Shaping a minibinder against a Phycicoccus WXG100 protein

A phenylalanine sits amid the helical surface considered here, with greasy side chains around it and aspartates along the same helix. It belongs to the target, a WXG100 family type VII secretion target from an unclassified Phycicoccus. Every structure and binding verdict below comes from computation, with no experiment behind it.

Target sequence: MTARTQGMDTDEARQYARGMDSHAQGVSQMFGTLVSRVQGLGWEGSDYKSFRADMETCAPQVHAATASIEENAHVMRRQADAQDAASA

Starting binder, 94 residues long: SLSAAARQKILQGLLAALFSLLPGVRIEVEVDASDFEGAEKLSPEERLEKVARYLRIFAELYDPGEPPEVRIDPDARTVETDLNGNTVVVVIRN

This is the structural model for those sequences.
């Protein structure tokens, strides 16, 4: 049985994990900007009030998604560390 | 008007397109009669316009200076817009 490694290059894995963290931060910043705009513009009419509520309702889901991305990055770093230790 | 559930589906598609790590993604959101309040009183064109209005509100939030165009295709029964190099397509089924 060849060692068909299930892992990736550990340096590449760590770089990908760093990119995942940066992306999660960017998502959080953009979503916060959109929420601030919808809350700050004083739009009138039921369609705008519904949209504002929709955006605010999505906040926990967006935060859970960014937290999940960051956790996956953490797991990837731990796997890279374990693989490096096994290969030493 | 769009039901709360339908608005949620559409908004999740818009956010997914906006936050995608990959460019060039085409995200399809399906909407049907159960997704409209009073659907039996709405023409196909009126359904398209209600979806288009929701997308335009998002487009103006996303880029107030130059909102992405919201495109209606009555023959395909779609409404679409481009966000962050990706496309969101809302497809209206019977």
């Amino acid at each position: 049985m060849t060692a068909r490694t299930q892992g990736m290059d550990t340096d590449e894995a760590r770089q990908y994990a760093r990119g995942m963290d940066s992306h999660a931060q960017g998502v959080s910043q953009m979503f916060g900007t959109l929420v601030s705009r919808v809350q700050g513009l004083g739009w009138e009419g039921s369609d705008y009030k519904s949209f504002r509520a929709d955006m605010e309702t999505c906040a926990p889901q967006v935060h859970a998604a960014t937290a999940s991305i960051e956790e996956n990055a953490h797991v990837m770093r731990r796997q890279a560390d374990a693989q490096d230790a096994a290969s030493a | 008007s769009l039901s709360a559930a339908a608005r949620q589906k559409i908004l999740q598609g818009l956010l997914a397109a906006l936050f995608s790590l990959l460019p060039g993604v085409r995200i399809e959101v399906e909407v049907d009669a159960s997704d409209f309040e009073g659907a039996e009183k709405l023409s196909p064109e009126e359904r398209l316009e209600k979806v288009a209005r929701y997308l335009r509100i998002f487009a103006e939030l996303y880029d107030p200076g130059e909102p992405p165009e919201v495109r209606i295709d009555p023959d395909a029964r779609t409404v679409e817009t481009d966000l962050n190099g990706n496309t969101v397509v809302v497809v209206i089924r019977n």

Mutations are always in the binder, and each mutant is compared with the reference, the best design so far.

Phe58, in the binder's second helix, touches the target's Leu34 and that central phenylalanine, Phe51. What does Phe58 to Tyr do? Predicted binding is weaker. Tyrosine keeps both partners, but binder Leu11 loses Phe51. The added hydroxyl may be unwelcome in such nonpolar surroundings.

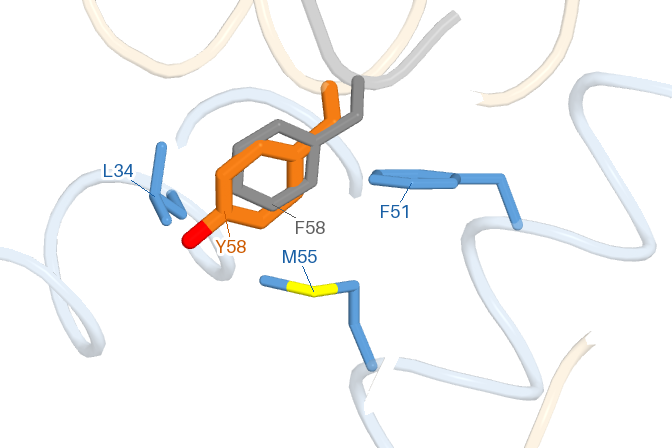
Phe58 to Tyr beside target Leu34, Phe51 and Met55, with the old side chain gray, the new orange and target residues blue. In every panel, a dashed line is a polar contact in that particular model; the discussion ignores those that don't recur across predictions.

On the same helix, Leu61 meets target Arg37, Val38, Trp43 and Phe51. How does Leu61 to Trp fare? It ranks worse. Tryptophan reaches target Leu34 and Met55, but binder Leu11, Leu15 and Phe58 all give up contacts, suggesting that the bulky ring crowds its neighbors.

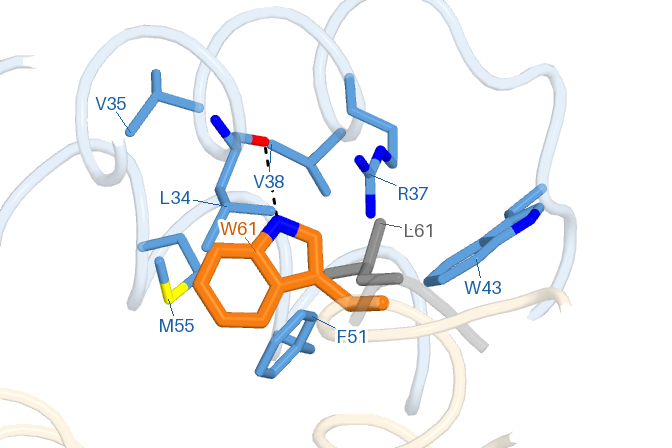
Leu61 to Trp among target Leu34, Val38, Trp43, Phe51 and Met55.

Arg53, also in the second helix, forms a salt bridge with target Asp47. What follows from Arg53 to Asn? The ranking is about the same, and the reference stays. Asparagine makes no lasting target contact, so the bridge seems to contribute little.

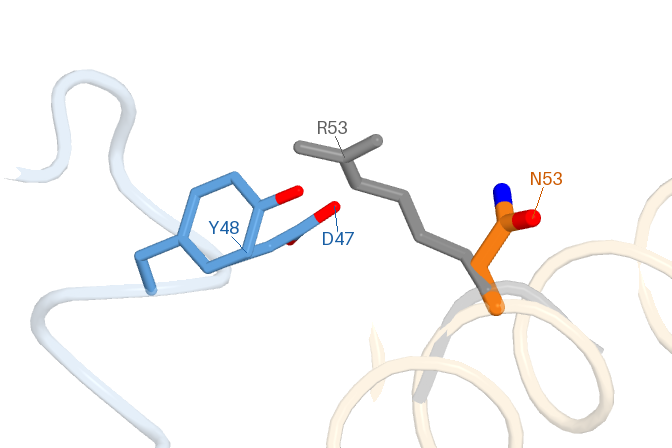
Arg53 to Asn near target Asp47 and Tyr48.

What about Arg53 to Lys, at that same bridge to Asp47? This mutant scores about level with the reference and is set aside. Lysine preserves the bridge, while binder Leu11 loses target Phe51. The position appears tolerant, charged or not.

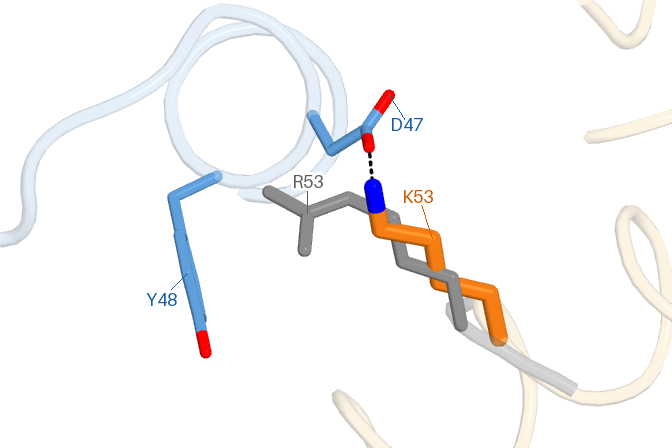
Arg53 to Lys near target Asp47 and Tyr48.

Phe19, ending the binder's first helix, lies against target Val27, Met30 and Phe31, with a backbone hydrogen bond to His23. Where does Phe19 to Leu land? It comes out ahead in the prediction and becomes the reference. Leucine trades Met30 and Phe31 for target Ala65. Binder Leu18 and Ser20 gain backbone bonds to His23, and Leu15 reaches target Val62, though Leu11 loses Phe51. The smaller side chain probably lets the helix end settle closer.

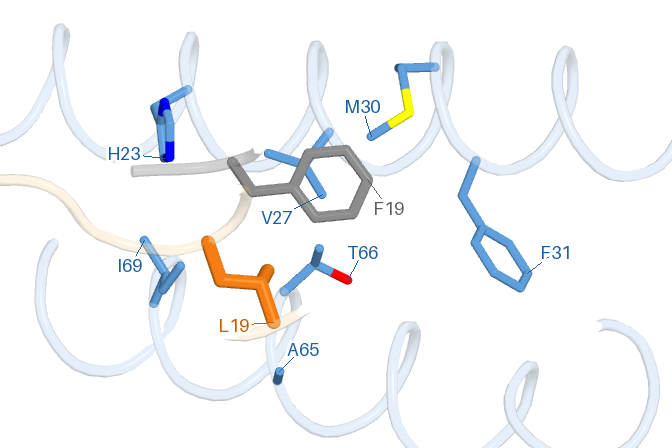
Phe19 to Leu with target His23, Val27, Met30, Phe31 and Ala65.

In the second helix, Ile57 touches target Asp47, Tyr48 and Phe51, while Glu60 has no regular partner. What comes of Ile57 to Trp with Glu60 to Arg? Predicted affinity is higher, and both mutations are kept. Trp57 covers the same residues, Arg60 leans on target Trp43, and target Met55 now meets binder Phe58 and Leu61 instead of Leu11. A broader ring could help, as could a cation beside an aromatic, but their effects cannot be separated.

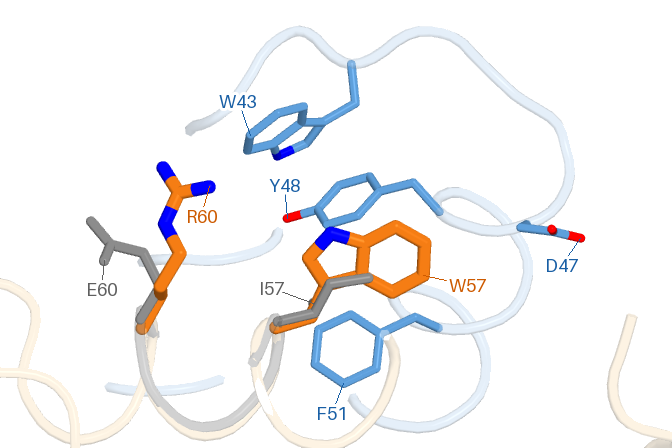
Ile57 to Trp and Glu60 to Arg with target Trp43, Asp47, Tyr48 and Phe51.

Binder Phe58 now rests against target Leu34, Phe51 and Met55. How does Phe58 to Leu compare? It scores far below the reference. Leucine retains only Phe51, and contacts also disappear along the binder's first helix. Given the tyrosine result, this spot seems to suit a plain aromatic ring.

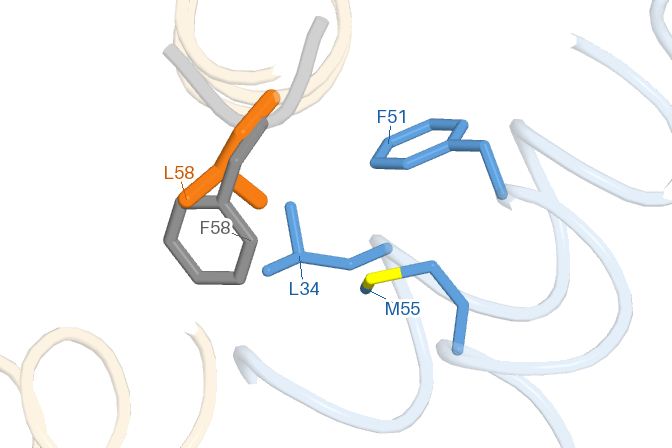
Phe58 to Leu beside target Leu34, Phe51 and Met55.

Binder Leu19 touches target Val27 and Ala65, and Trp57 spans target Asp47, Tyr48 and Phe51. What happens with Leu19 to Ser plus Trp57 to Ala? The pair ranks worse. Serine loses Ala65, and alanine reaches only Phe51. Reduced nonpolar coverage at either position could be responsible.

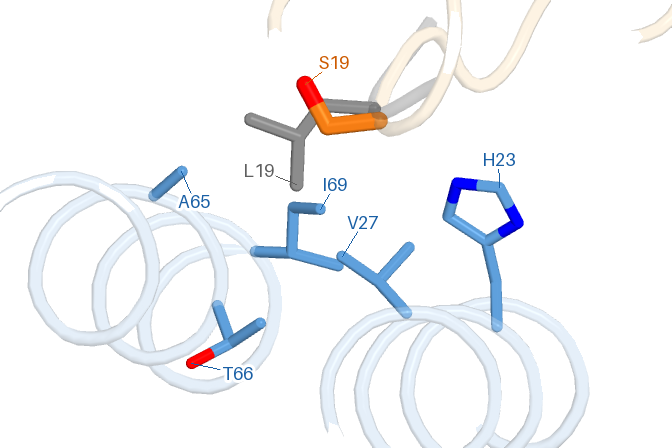
Leu19 to Ser near target His23, Val27 and Ala65.

Asp35, in a binder loop, has no stable target contact, while Leu61 now meets target Arg37, Val38, Phe51 and Met55. What do Asp35 to Glu and Leu61 to Phe bring? Predicted binding is stronger, making this the reference. Phe61 gives up Met55 but adds target Leu34, Leu41 and Tyr48, and binder Leu11 regains Met55. Glu35 still has no partner, so the likelier cause is a ring that fills the space without tryptophan's bulk, though neither mutation is tested alone.

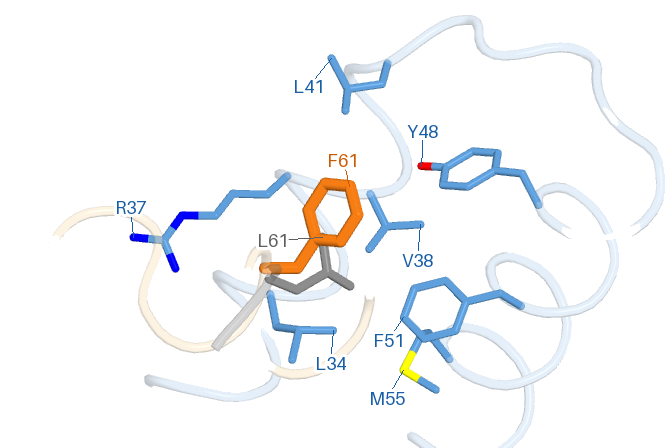
Leu61 to Phe among target Leu34, Arg37, Val38, Leu41, Tyr48 and Phe51.

In the first helix, Leu11 contacts target Asp54, Met55 and Cys58, and Leu15 contacts target Phe31, Cys58 and Val62. How do Leu11 to Tyr and Leu15 to Met perform together? They come out far behind in the prediction. Tyr11 adds target Phe51, Met15 loses Cys58, and binder Phe58 loses Met55. These modest shifts hardly explain so large a drop, though tyrosine may crowd the center.

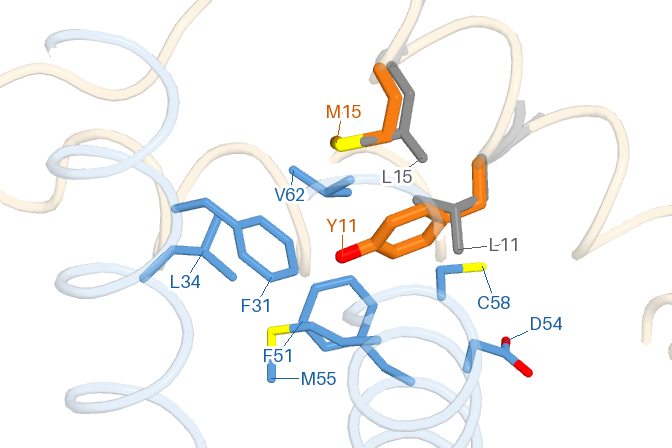
Leu11 to Tyr and Leu15 to Met with target Phe31, Phe51, Met55, Cys58 and Val62.

Arg7, early in the first helix, makes a salt bridge with target Asp54. What is the effect of Arg7 to Leu? Predicted affinity is much lower. Leucine still touches Asp54 but cannot pair with its charge. This bridge apparently matters far more than the one from binder Arg53, perhaps because Asp54 borders the nonpolar core.

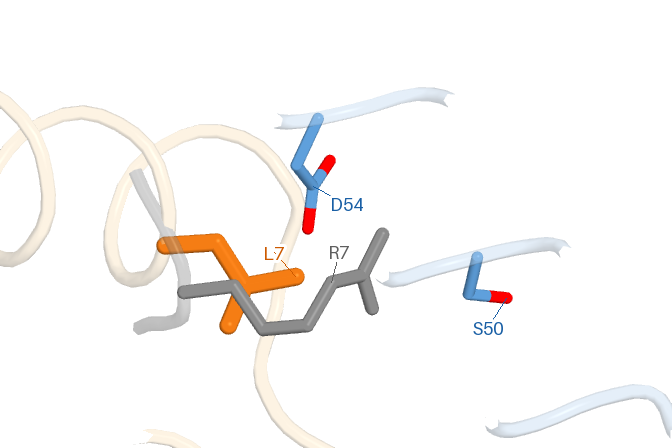
Arg7 to Leu beside target Ser50 and Asp54.

What if Arg7 to Leu, at the Asp54 bridge, is joined by Leu19 to Ala, where the binder touches target Val27 and Ala65? The mutant ranks far worse. The prediction finds no reliable placement for it, so its contacts cannot be read. Losing arginine is already costly alone, which leaves alanine's share unknown.

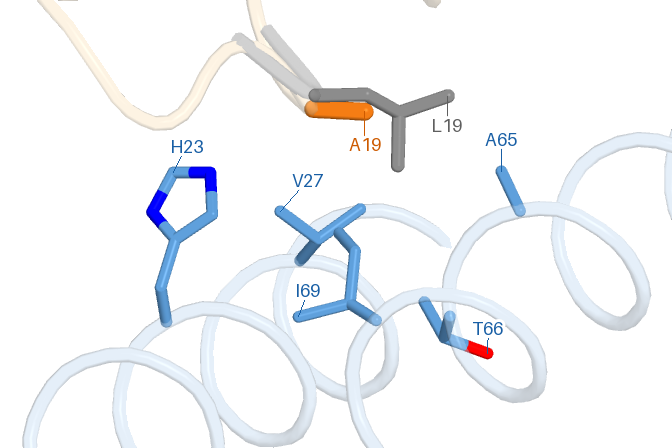
Leu19 to Ala near target His23, Val27 and Ala65.

Binder Trp57 lies over target Asp47, Tyr48 and Phe51. Where does Trp57 to Phe rank? It roughly ties, and tryptophan stays. Phenylalanine keeps those partners and adds target Trp43, while binder Leu15 loses target Cys58. Either aromatic ring seems adequate here.

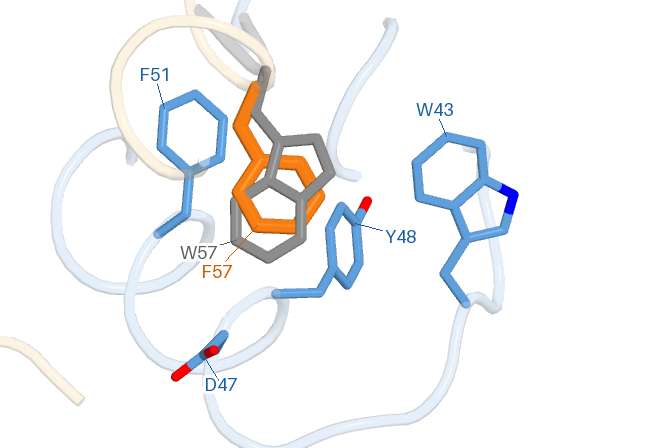
Trp57 to Phe with target Trp43, Asp47, Tyr48 and Phe51.

Tyr62, late in the second helix, touches target Met30. What does Tyr62 to Trp yield? Predicted binding is essentially unchanged, so the reference stands. Tryptophan adds target Phe31 and Leu34, but binder Leu18 loses Met30 and Leu19 loses target His23 and Val27. The gains and losses may cancel.

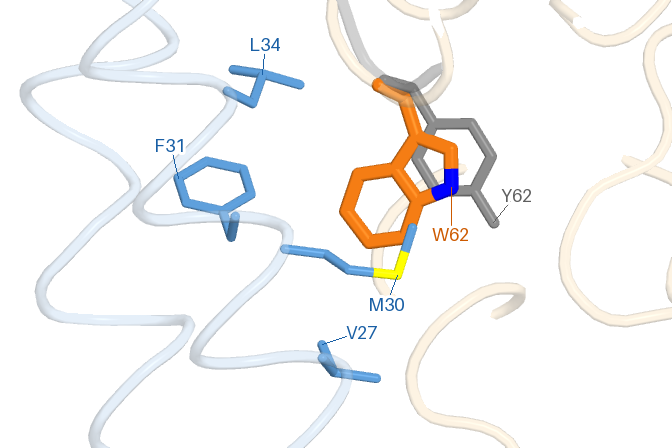
Tyr62 to Trp beside target Val27, Met30, Phe31 and Leu34.

Binder Trp57 and Phe61 share target Tyr48 and Phe51, with the former also touching Asp47 and the latter reaching Leu41. How does Trp57 to Arg with Phe61 to Leu turn out? It scores below the reference. Arg57 holds only Phe51, while Leu61 loses Leu41 and Tyr48 and picks up target Met55. Giving up aromatic coverage probably hurts, though the blame cannot be divided.

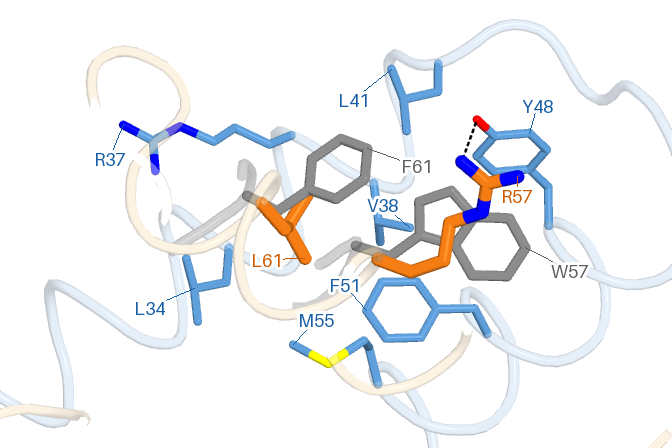
Phe61 to Leu and Trp57 to Arg among target Leu34, Leu41, Tyr48, Phe51 and Met55.

Binder Arg7 pairs with target Asp54, and Leu15 nestles among target Phe31, Cys58 and Val62. What results from Arg7 to His with Leu15 to Asp? Predicted binding is far weaker, and no trustworthy arrangement of the complex emerges. Histidine is shorter than arginine and mostly neutral, while aspartate would bring charge into a greasy patch, so either could be at fault.

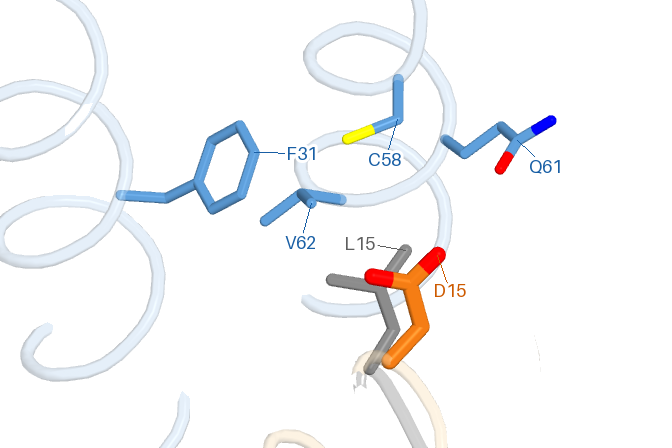
Leu15 to Asp, overlaid on the reference's pose, with target Phe31, Cys58, Gln61 and Val62.

How does the binder respond to Arg7 to Ile, at the Asp54 bridge, plus Phe58 to Met, where the ring meets target Leu34, Phe51 and Met55? It falls far behind in the prediction. Its position on the target is too uncertain to assign contacts. Removing both the charge and the ring plausibly compounds the losses seen with leucine at each position.

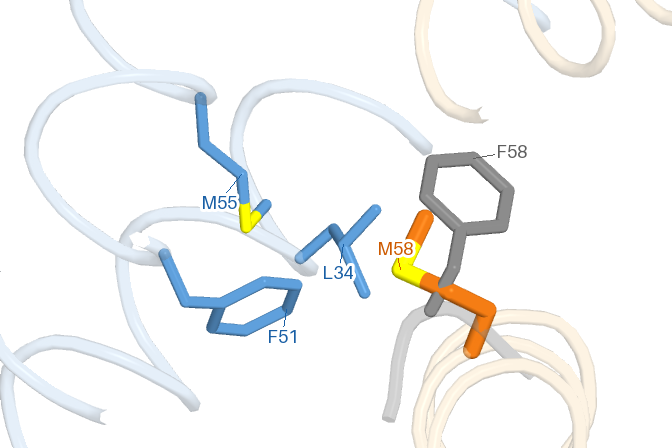
Phe58 to Met beside target Leu34, Phe51 and Met55.

Tyr54, in the second helix, touches target Phe51 and hydrogen-bonds to target Asp54, while Pro64, in the following loop, rests on target Arg37. What do Tyr54 to Phe and Pro64 to Trp do? Predicted affinity is lower. Phe54 keeps Phe51 but loses the hydrogen bond, and Trp64 adds target Leu41 and Trp43. The missing hydroxyl or a less constrained loop may outweigh the extra contact.

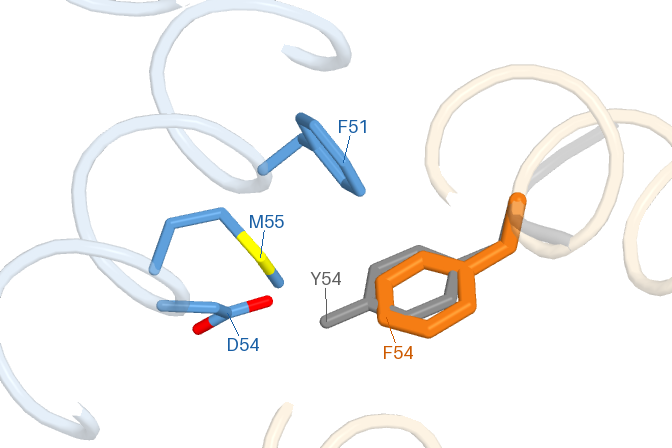
Tyr54 to Phe near target Phe51, Asp54 and Met55.

The best design overall carries Phe19 to Leu, Asp35 to Glu, Ile57 to Trp, Glu60 to Arg and Leu61 to Phe. It ranks far better than the start, and its interface is predicted with confidence.

Final sequence: SLSAAARQKILQGLLAALLSLLPGVRIEVEVDASEFEGAEKLSPEERLEKVARYLRWFARFYDPGEPPEVRIDPDARTVETDLNGNTVVVVIRN

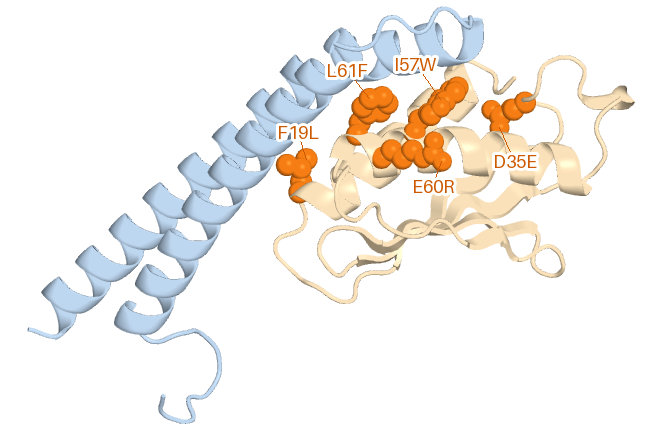
The final complex, with the target pale blue, the binder pale orange and side chains that differ from the start as orange spheres.

Against this target, the predictions favor two binder helices presenting a closely fitted nonpolar face. On the first, they favor leucines at 11, 15 and 19, lying against target Met55, Phe31 and Val27 respectively, with backbone hydrogen bonds to target His23 at the helix end. On the second, they favor aromatics around target Phe51: phenylalanine at 58, probably phenylalanine at 61, and tryptophan or phenylalanine at 57. Target Asp54 is best served by binder Arg7, possibly aided by the hydroxyl of binder Tyr54. Binder positions 53 and 62 tolerate the substitutions tried.

The predictions disfavor removing Arg7, putting tyrosine or leucine at 58, and enlarging 61 to tryptophan. Paired mutations add less certain warnings against tyrosine at 11, charge at 15, very small side chains at 19, and alanine or arginine at 57. Extra reach from a larger side chain is no guarantee of stronger predicted binding, especially when its neighbors lose their hold.